Client: The target is a TH1 domain-containing protein from Mesangiospermae, possibly a single domain of it: MKRRILVITDFALYLVDPDADILKRRIALAAVDKLCISKLSDNFFAIIVPTEYDCLMASTRKKEIVDVIIKAIKSTSEYEPQVASSKRFEYHAAAEVIKEVEFEEAEGGVKTRITHKAKS

The starting design is a 67-residue minibinder: MKLTTYYLDVKLDGEKYRIKLVIADDGEIVSIRISKSDSPVSDSFIYRPENVKFSLRELADVDVEEN

Predicted starting complex, target first:
């Protein structure tokens, strides 16, 4: 996991490396198909971008950030983004990399497991 | 194409940052640069010409999975 500044605009999500002062990624809001979350007390959410690849993020402000992204897409696009809630979901971490994240309630918090999946 | 530069002074997770935004005349953010800032975040103003639409909704510190 790498620290980034997430900038949310009316048009796009930007991921900036604050230490190198470099734009690492831009995701057009129109390219976002859905958001994947767990309803547990974990800090993770995934942005699903079928035309590129997906993005797994973590923040203590997860609920606020997800809400802002949803509102931005609703106000600027013709479609309503889907918010999928699951304790386990797949994502394309890169063009040819499929991962699965799983969340499990445990003593002292939420246990998170990320595994590579075989190409299908 | 006309480019306009804006500076934002923000405080994220106890750290002070200055964010430089370069915005095209259609409101699209063309460039973002972030550096640490000595400026007080609580008293900072974002300079915006009144005739330029500004599309910023939120800034957040996140951890991102890299592959």
């Amino acid at each position: 996991m790498k620290r980034r500044i997430l900038v949310i605009t009316d048009f796009a999500l930007y991921l900036v490396d604050p230490d190198a002062d470099i734009l690492k990624r831009r995701i057009a809001l129109a390219a976002v198909d859905k958001l994947c979350i767990s309803k547990l007390s974990d800090n993770f959410f995934a942005i699903i971008v079928p035309t590129e690849y997906d993005c797994l993020m973590a923040s203590t402000r997860k609920k606020e950030i997800v809400d802002v992204i949803i509102k931005a897409i609703k106000s600027t696009s013709e479609y309503e983004p889907q918010v999928a809630s699951s304790k386990r979901f797949e994502y394309h971490a890169a063009a040819e990399v499929i991962k699965e994240v799983e969340f499990e309630e445990a003593e002292g918090g939420v246990k998170t497991r990320i595994t590579h999946k075989a190409k299908s | 194409m006309k480019l306009t530069t804006y500076y934002l002074d923000v405080k994220l997770d106890g750290e002070k940052y200055r964010i430089k935004l370069v915005i095209a005349d259609d409101g699209e953010i063309v460039s973002i640069r972030i550096s640490k800032s000595d400026s007080p975040v609580s008293d900072s103003f974002i300079y915006r010409p009144e005739n330029v639409k500004f599309s910023l909704r939120e800034l957040a510190d996140v951890d991102v999975e890299e592959n």

What is the site like?

Consultant: It includes a target strand from K2 to T9, basic at first and then hydrophobic, neighboring strands bearing Y14, V16, L56 and Y91, and a helix bearing E64, I65 and V68. Nothing here is measured: both the structures and the effects on binding are a model's predictions.

Client: The first variant changes the binder by L56→F, L59→F and D61→S. What happens?

Consultant: The starting design has no reliable placement on the target, so its contacts are unknown. Predicted affinity stays about level, and the start remains the current lead. Both phenylalanines are modelled against target V7, the backbone of F59 hydrogen-bonds to target R61, and S61 to target R3, without any clear benefit.

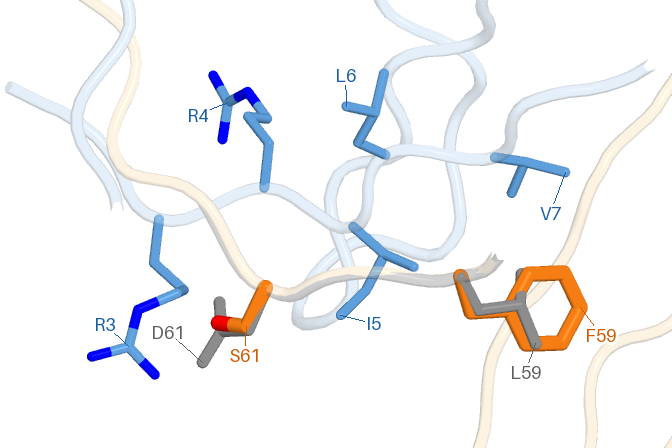
L59→F and D61→S beside target R3 to V7, with old side chains gray, new ones orange and target residues blue. The close-ups each come from a single predicted structure, whose polar contacts are dashed; a bond that most other predictions lack is treated as absent in the text.

Client: What about D63→K, in the binder's fourth strand?

Consultant: Again the old contacts are unknown. The calculation has no real preference, so D63 stays. K63 lies against target M1 and R3 and pairs with the backbone of target A58, a bond that needs no particular side chain.

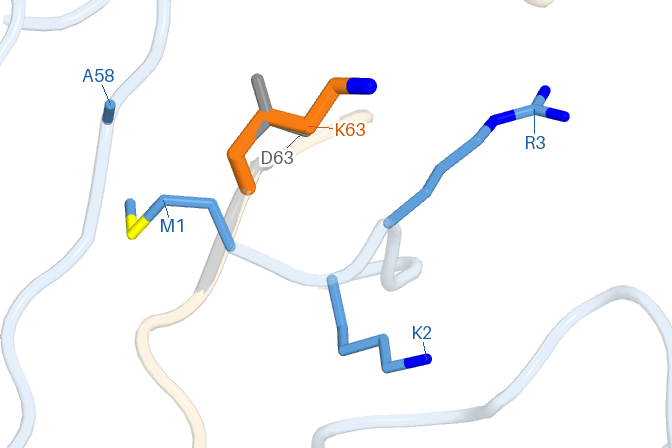
D63→K with target M1, K2, R3 and A58.

Client: And L59→D in that strand, with E65→Y in the loop beyond?

Consultant: Neither old residue has known partners. Predicted affinity falls. This variant cannot be placed reliably either, so no contacts explain the drop.

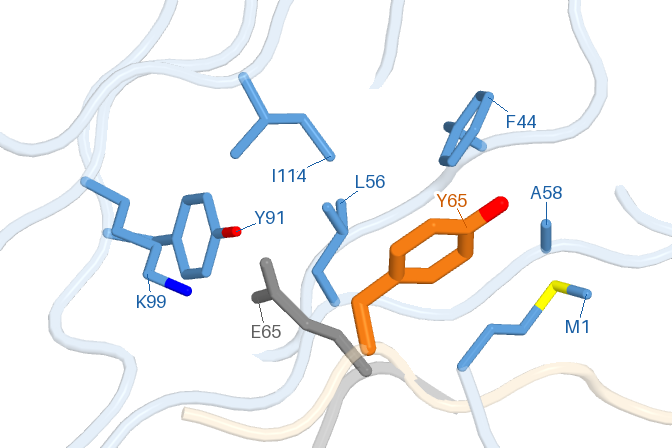
E65→Y with target M1, L56, Y91 and K99.

Client: How about L12→T in the first strand, with E28→V and L56→S in loops?

Consultant: Compared with the same unplaced start, the variant is disfavored by the calculation. Its position also remains uncertain, and no single mutation can be blamed.

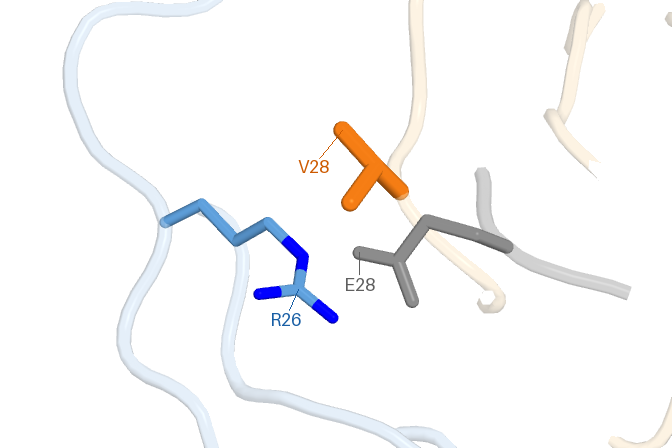
E28→V near target R26, with the old binder overlaid on the new pose.

Client: What do S31→D in the third strand and E58→L in the fourth do?

Consultant: Their original contacts are likewise unknown. Predicted affinity rises, and this becomes the current lead. L58 pairs with the backbone of target I8 and nestles among target I8, E64, I65 and V68, while D31 finds no lasting partner. Leucine plausibly suits this largely hydrophobic patch better than a glutamate beside target E64, though the two mutations are not separated.

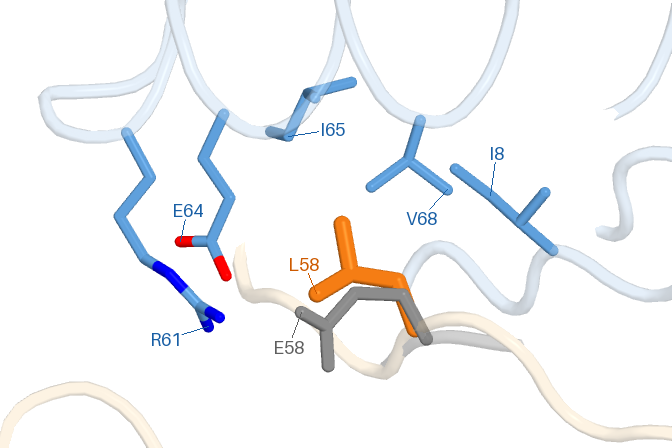
E58→L with target I8, R61, E64, I65 and V68.

Client: Next, I29→E in a loop and V62→A in the fourth strand?

Consultant: I29 touches target T9 and Y14, and V62 touches target R4 and L6. Predicted affinity hardly moves, so neither is kept. E29 loses its contacts, while A62 retains target L6 and backbone pairing with target R4. Gains elsewhere, such as binder L59 meeting target I5, may offset the losses.

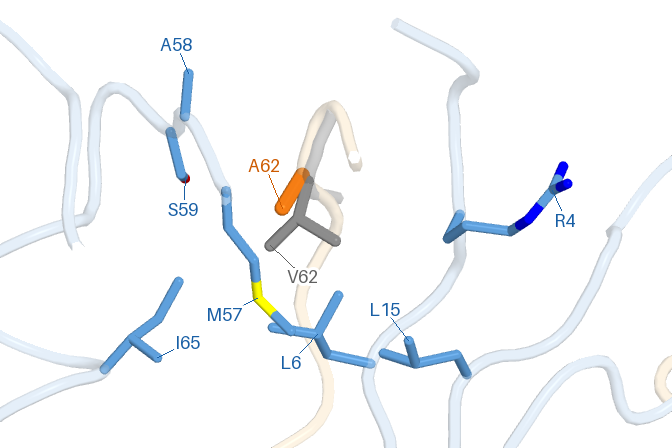
V62→A with target R4, L6, L15 and M57.

Client: And D61→I alone?

Consultant: D61, in the fourth strand, forms a salt bridge with target R3 and a backbone hydrogen bond to target S59. The mutation is favored by the calculation and joins the current lead. I61 gives up those bonds to rest against target R3 and I5. Isoleucine suits strands, and covering I5 and the arginine's carbon stem probably outweighs the charge pair.

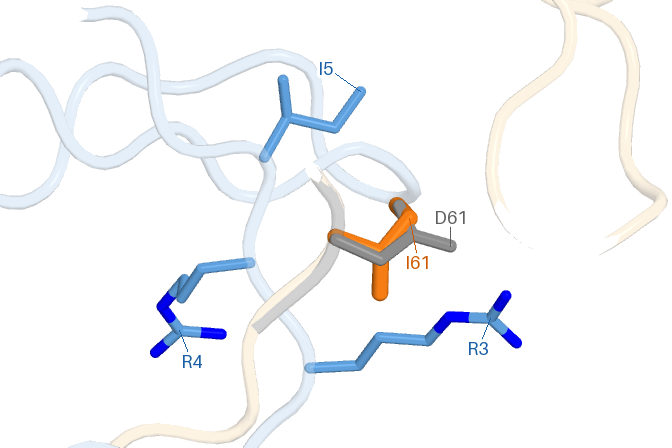
D61→I with target R3, R4 and I5.

Client: What does L58→Y do?

Consultant: L58 sits between target I8 and the target helix. Predicted affinity falls. Tyrosine keeps those neighbors and adds a hydrogen bond to target E64, but binder R57 loses target V68, and binder L59 loses its backbone bond to target R61. The larger ring may displace the strand around it.

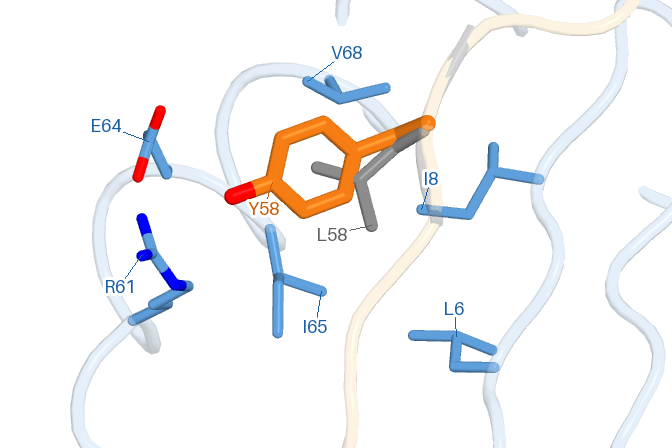
L58→Y with target I8, E64, I65 and V68.

Client: What about F54→N, in a loop?

Consultant: F54 only grazes target D10. The calculation disfavors the change. Asparagine grazes D10 too, so direct contacts explain little, although binder E28 loses its bond to target Y14 and binder R57 slips off target V68.

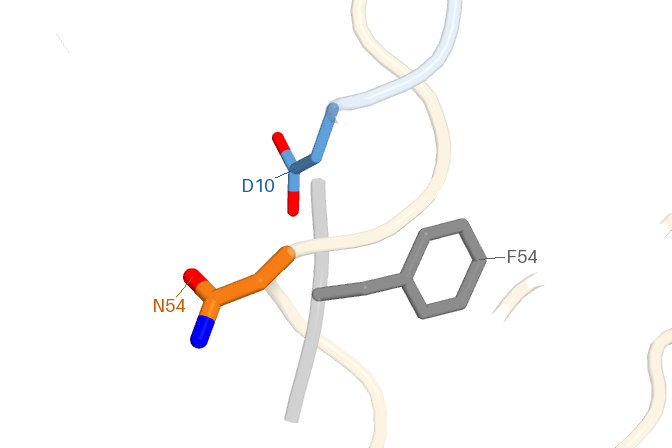
F54→N near target D10.

Client: And F54→Y?

Consultant: From the same marginal contact with target D10, predicted affinity falls. Tyrosine has no persistent target partner. Phenylalanine may help shape the binder's loop in a way both more polar replacements cannot, but that is conjecture.

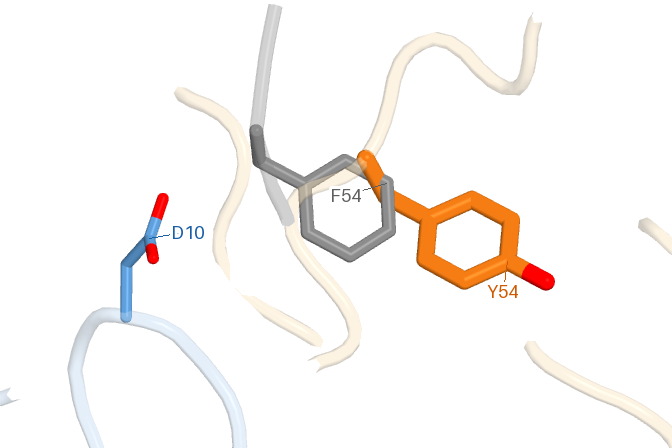
F54→Y near target D10.

Client: How does D13→E in a loop fare with I61→W?

Consultant: D13 brushes target R3, and I61 covers target R3 and I5. The pair is disfavored by the calculation. E13 forms a salt bridge with R3, and W61 additionally reaches target R4 and P18, but binder E28 and R57 lose contacts with target Y14 and D10. Tryptophan's bulk may shift the binder, though either mutation could be responsible.

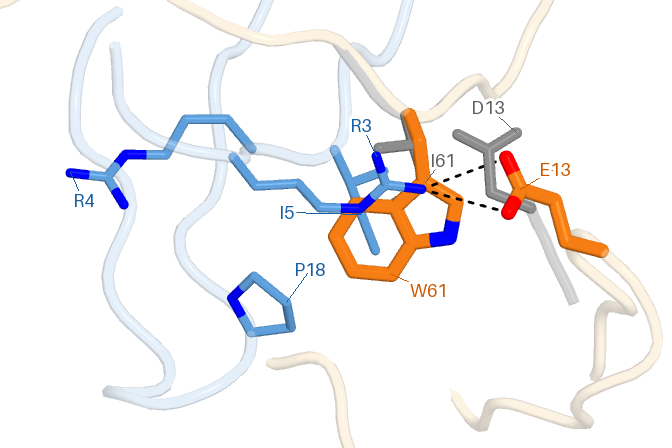
I61→W and D13→E with target R3, R4, I5 and P18.

Client: What about L58→K?

Consultant: Leucine contacts target I8, E64, I65 and V68. With lysine, predicted affinity falls. It keeps these neighbors and forms a salt bridge with E64, but lies near the positive target R61. Repulsion and the cost of partly burying a charge probably cancel the gain, and binder R57 and L59 lose contacts as they do with tyrosine.

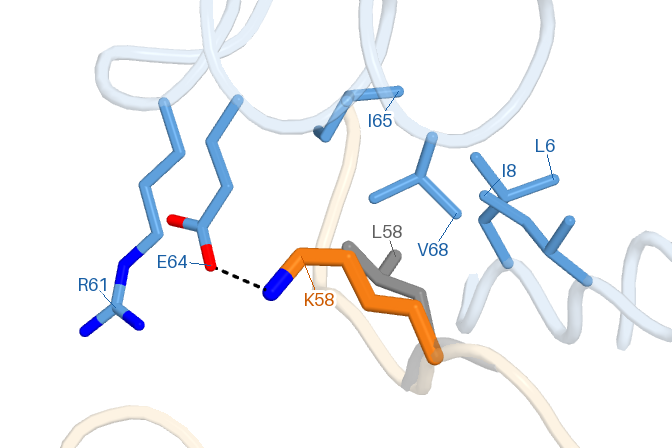
L58→K with target I8, R61, E64 and V68.

Client: And S44→E?

Consultant: S44 is a loop residue with no regular target contact. Predicted affinity is essentially unchanged, and serine stays. Glutamate finds no partner either, as expected away from the interface.

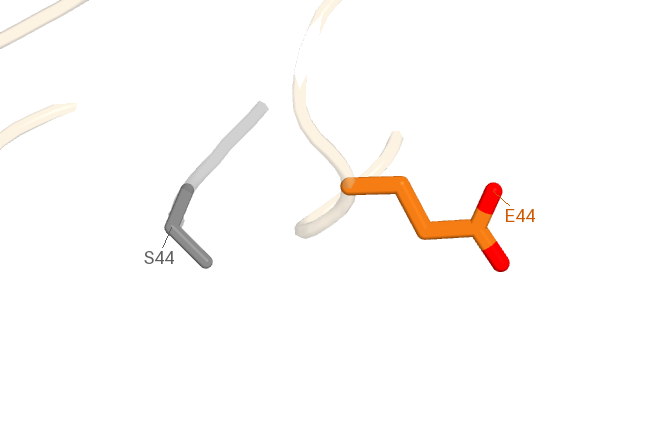
S44→E, with the old binder overlaid on the new pose and no target residue near enough to draw.

Client: What of I32→V, L58→I and E66→N together?

Consultant: I32, in the third strand, touches target Y14 and V16, L58 occupies its patch by the helix, and E66, in the tail, touches target K2. The calculation disfavors this variant. V32 loses Y14, I58 keeps leucine's partners and adds target R61, and N66 still meets K2. The smaller valine or the altered branching at 58 could each be the cost.

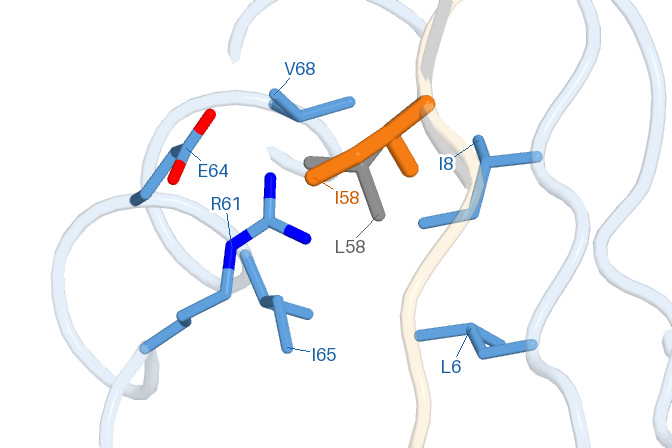
L58→I with target I8, R61, E64, I65 and V68.

Client: And I19→Q, I34→V and E65→Q?

Consultant: I19, in the second strand, has no stable target partner. I34, in the third, touches target I5, V16 and P18. E65 lies against target M1, L56 and Y91 and forms a salt bridge with target K99. Predicted affinity falls sharply. Q65 keeps its neighbors but loses the salt bridge, V34 loses V16 and P18, and Q19 just skims target V7. The lost charge pair may matter, and glutamine at 19 may disturb the binder's core, but their shares are unknown.

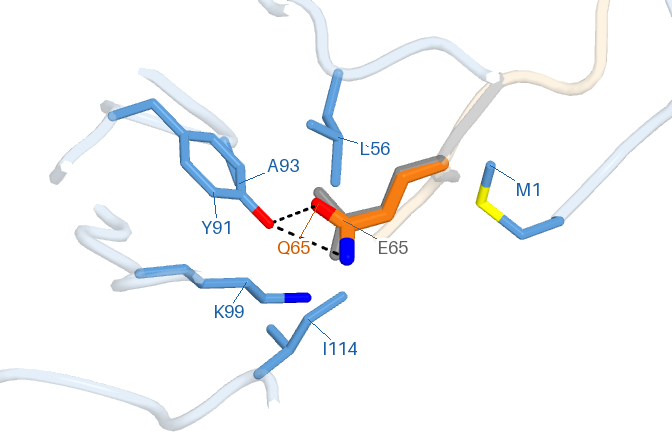
E65→Q with target M1, L56, Y91 and K99.

Client: What does I34→A do alone?

Consultant: Besides touching target I5, V16 and P18, I34 makes a backbone hydrogen bond to target D21. Predicted affinity rises, and A34 enters the current lead. Alanine keeps only V16 and the D21 bond, while binder I32 gains target V7 and L23. A small side chain may let the third strand settle more comfortably against the target.

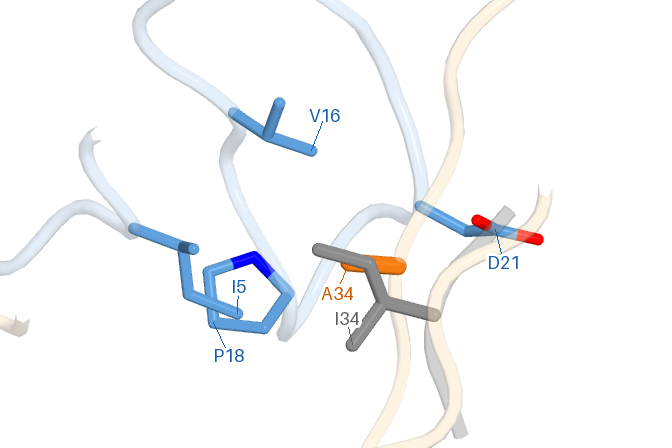
I34→A with target I5, V16, P18 and D21.

Client: How about V22→T, I46→Y and N67→Q?

Consultant: V22, in the second strand, and I46, in a loop, have no lasting target contacts. N67 touches target A93 and hydrogen-bonds to its backbone and to target K99. The variant is favored by the calculation, and all three mutations carry forward. T22 and Y46 remain without partners, and Q67 keeps both neighbors but loses the bond to A93. The contacts do not explain the gain.

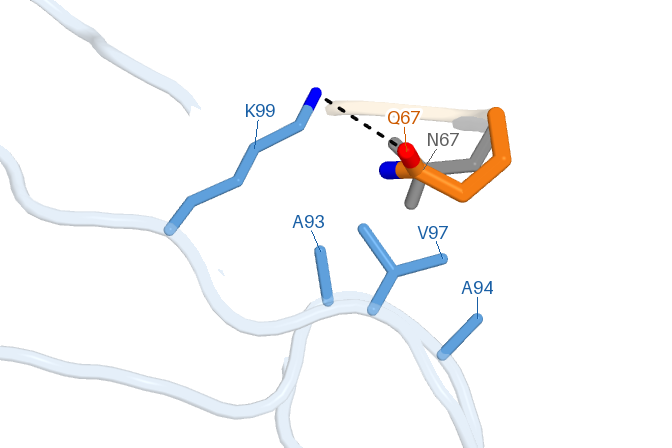
N67→Q with target A93, A94, V97 and K99.

Client: And K53→G?

Consultant: K53 sits in a loop without consistently touching the target. Predicted affinity falls. Glycine has no partner either, and binder R57 loses its packing against target D10. Added flexibility just before the fourth strand is a possible cause.

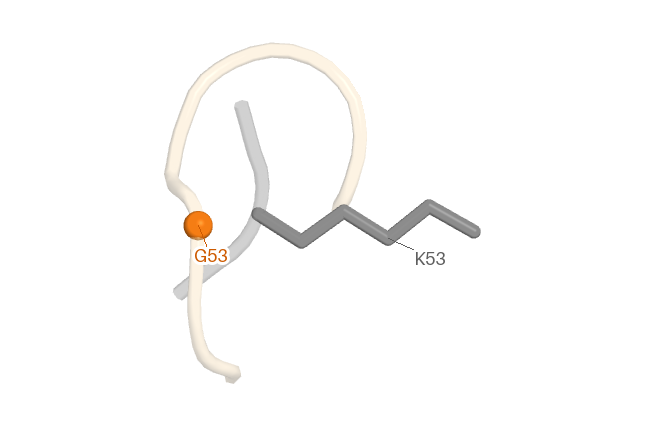
K53→G, with no target residue near enough to draw.

Client: What about D63→L?

Consultant: D63 touches target M1 and pairs with the backbone of target A58. The calculation disfavors leucine, although it keeps both contacts and adds target R3. This position may prefer a polar side chain, which would fit lysine's neutral result, albeit in the starting design.

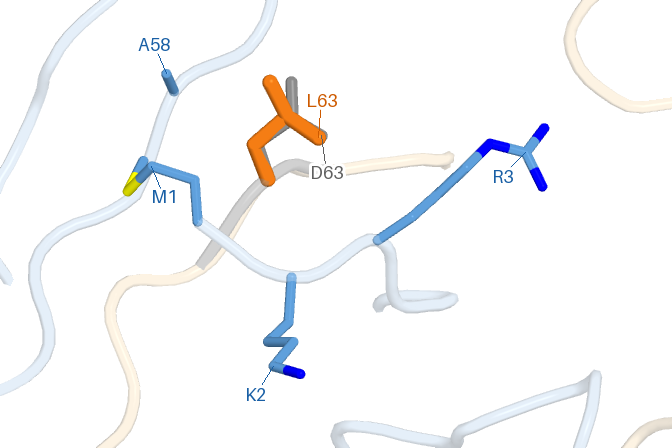
D63→L with target M1, K2, R3 and A58.

Client: Which design comes out best overall?

Consultant: The one carrying V22→T, S31→D, I34→A, I46→Y, E58→L, D61→I and N67→Q. Its predicted affinity is far above the start's, and its interface is confidently modelled. Its sequence is: MKLTTYYLDVKLDGEKYRIKLTIADDGEIVDIRASKSDSPVSDSFYYRPENVKFSLRLLAIVDVEEQ

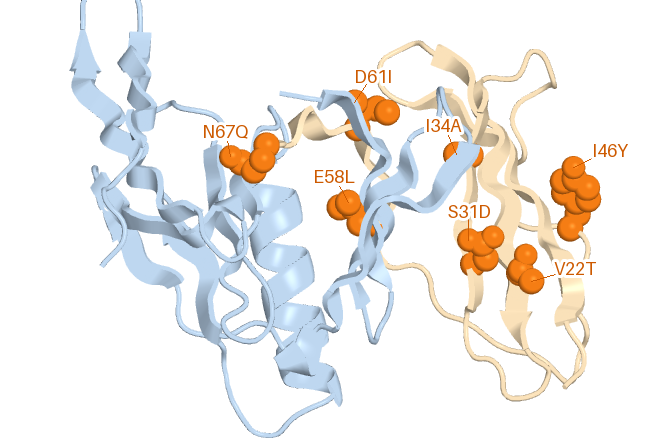
The final complex, with the target pale blue, the binder pale orange and side chains that differ from the start as orange spheres.

Client: So what does this target want from a binder?

Consultant: The predictions favor a binder strand, here residues 57 to 64, that pairs backbone to backbone with target K2, R4, L6 and I8, while binder D63 and E65 pair with target A58 and L56. Along it they favor medium-sized hydrophobic side chains: leucine at 58, between target I8 and the helix, and isoleucine at 61, over target R3 and I5. Alongside, they favor a small residue at binder 34, with binder I32 covering target V7, Y14 and V16.

Salt bridges border the modelled interface, joining binder D13, R57, E65 and E66 to target R3, D10, K99 and R4, respectively, though no variant isolates their value.

The calculation argues against tyrosine or lysine at binder 58, leucine at 63, glycine at 53, and asparagine or tyrosine at 54. Tryptophan at 61 and glutamine at 19 or 65 are suspect only as parts of combinations. Extra contacts alone are a poor guide, since a new hydrogen bond or salt bridge can come with lower predicted affinity when other residues lose their hold.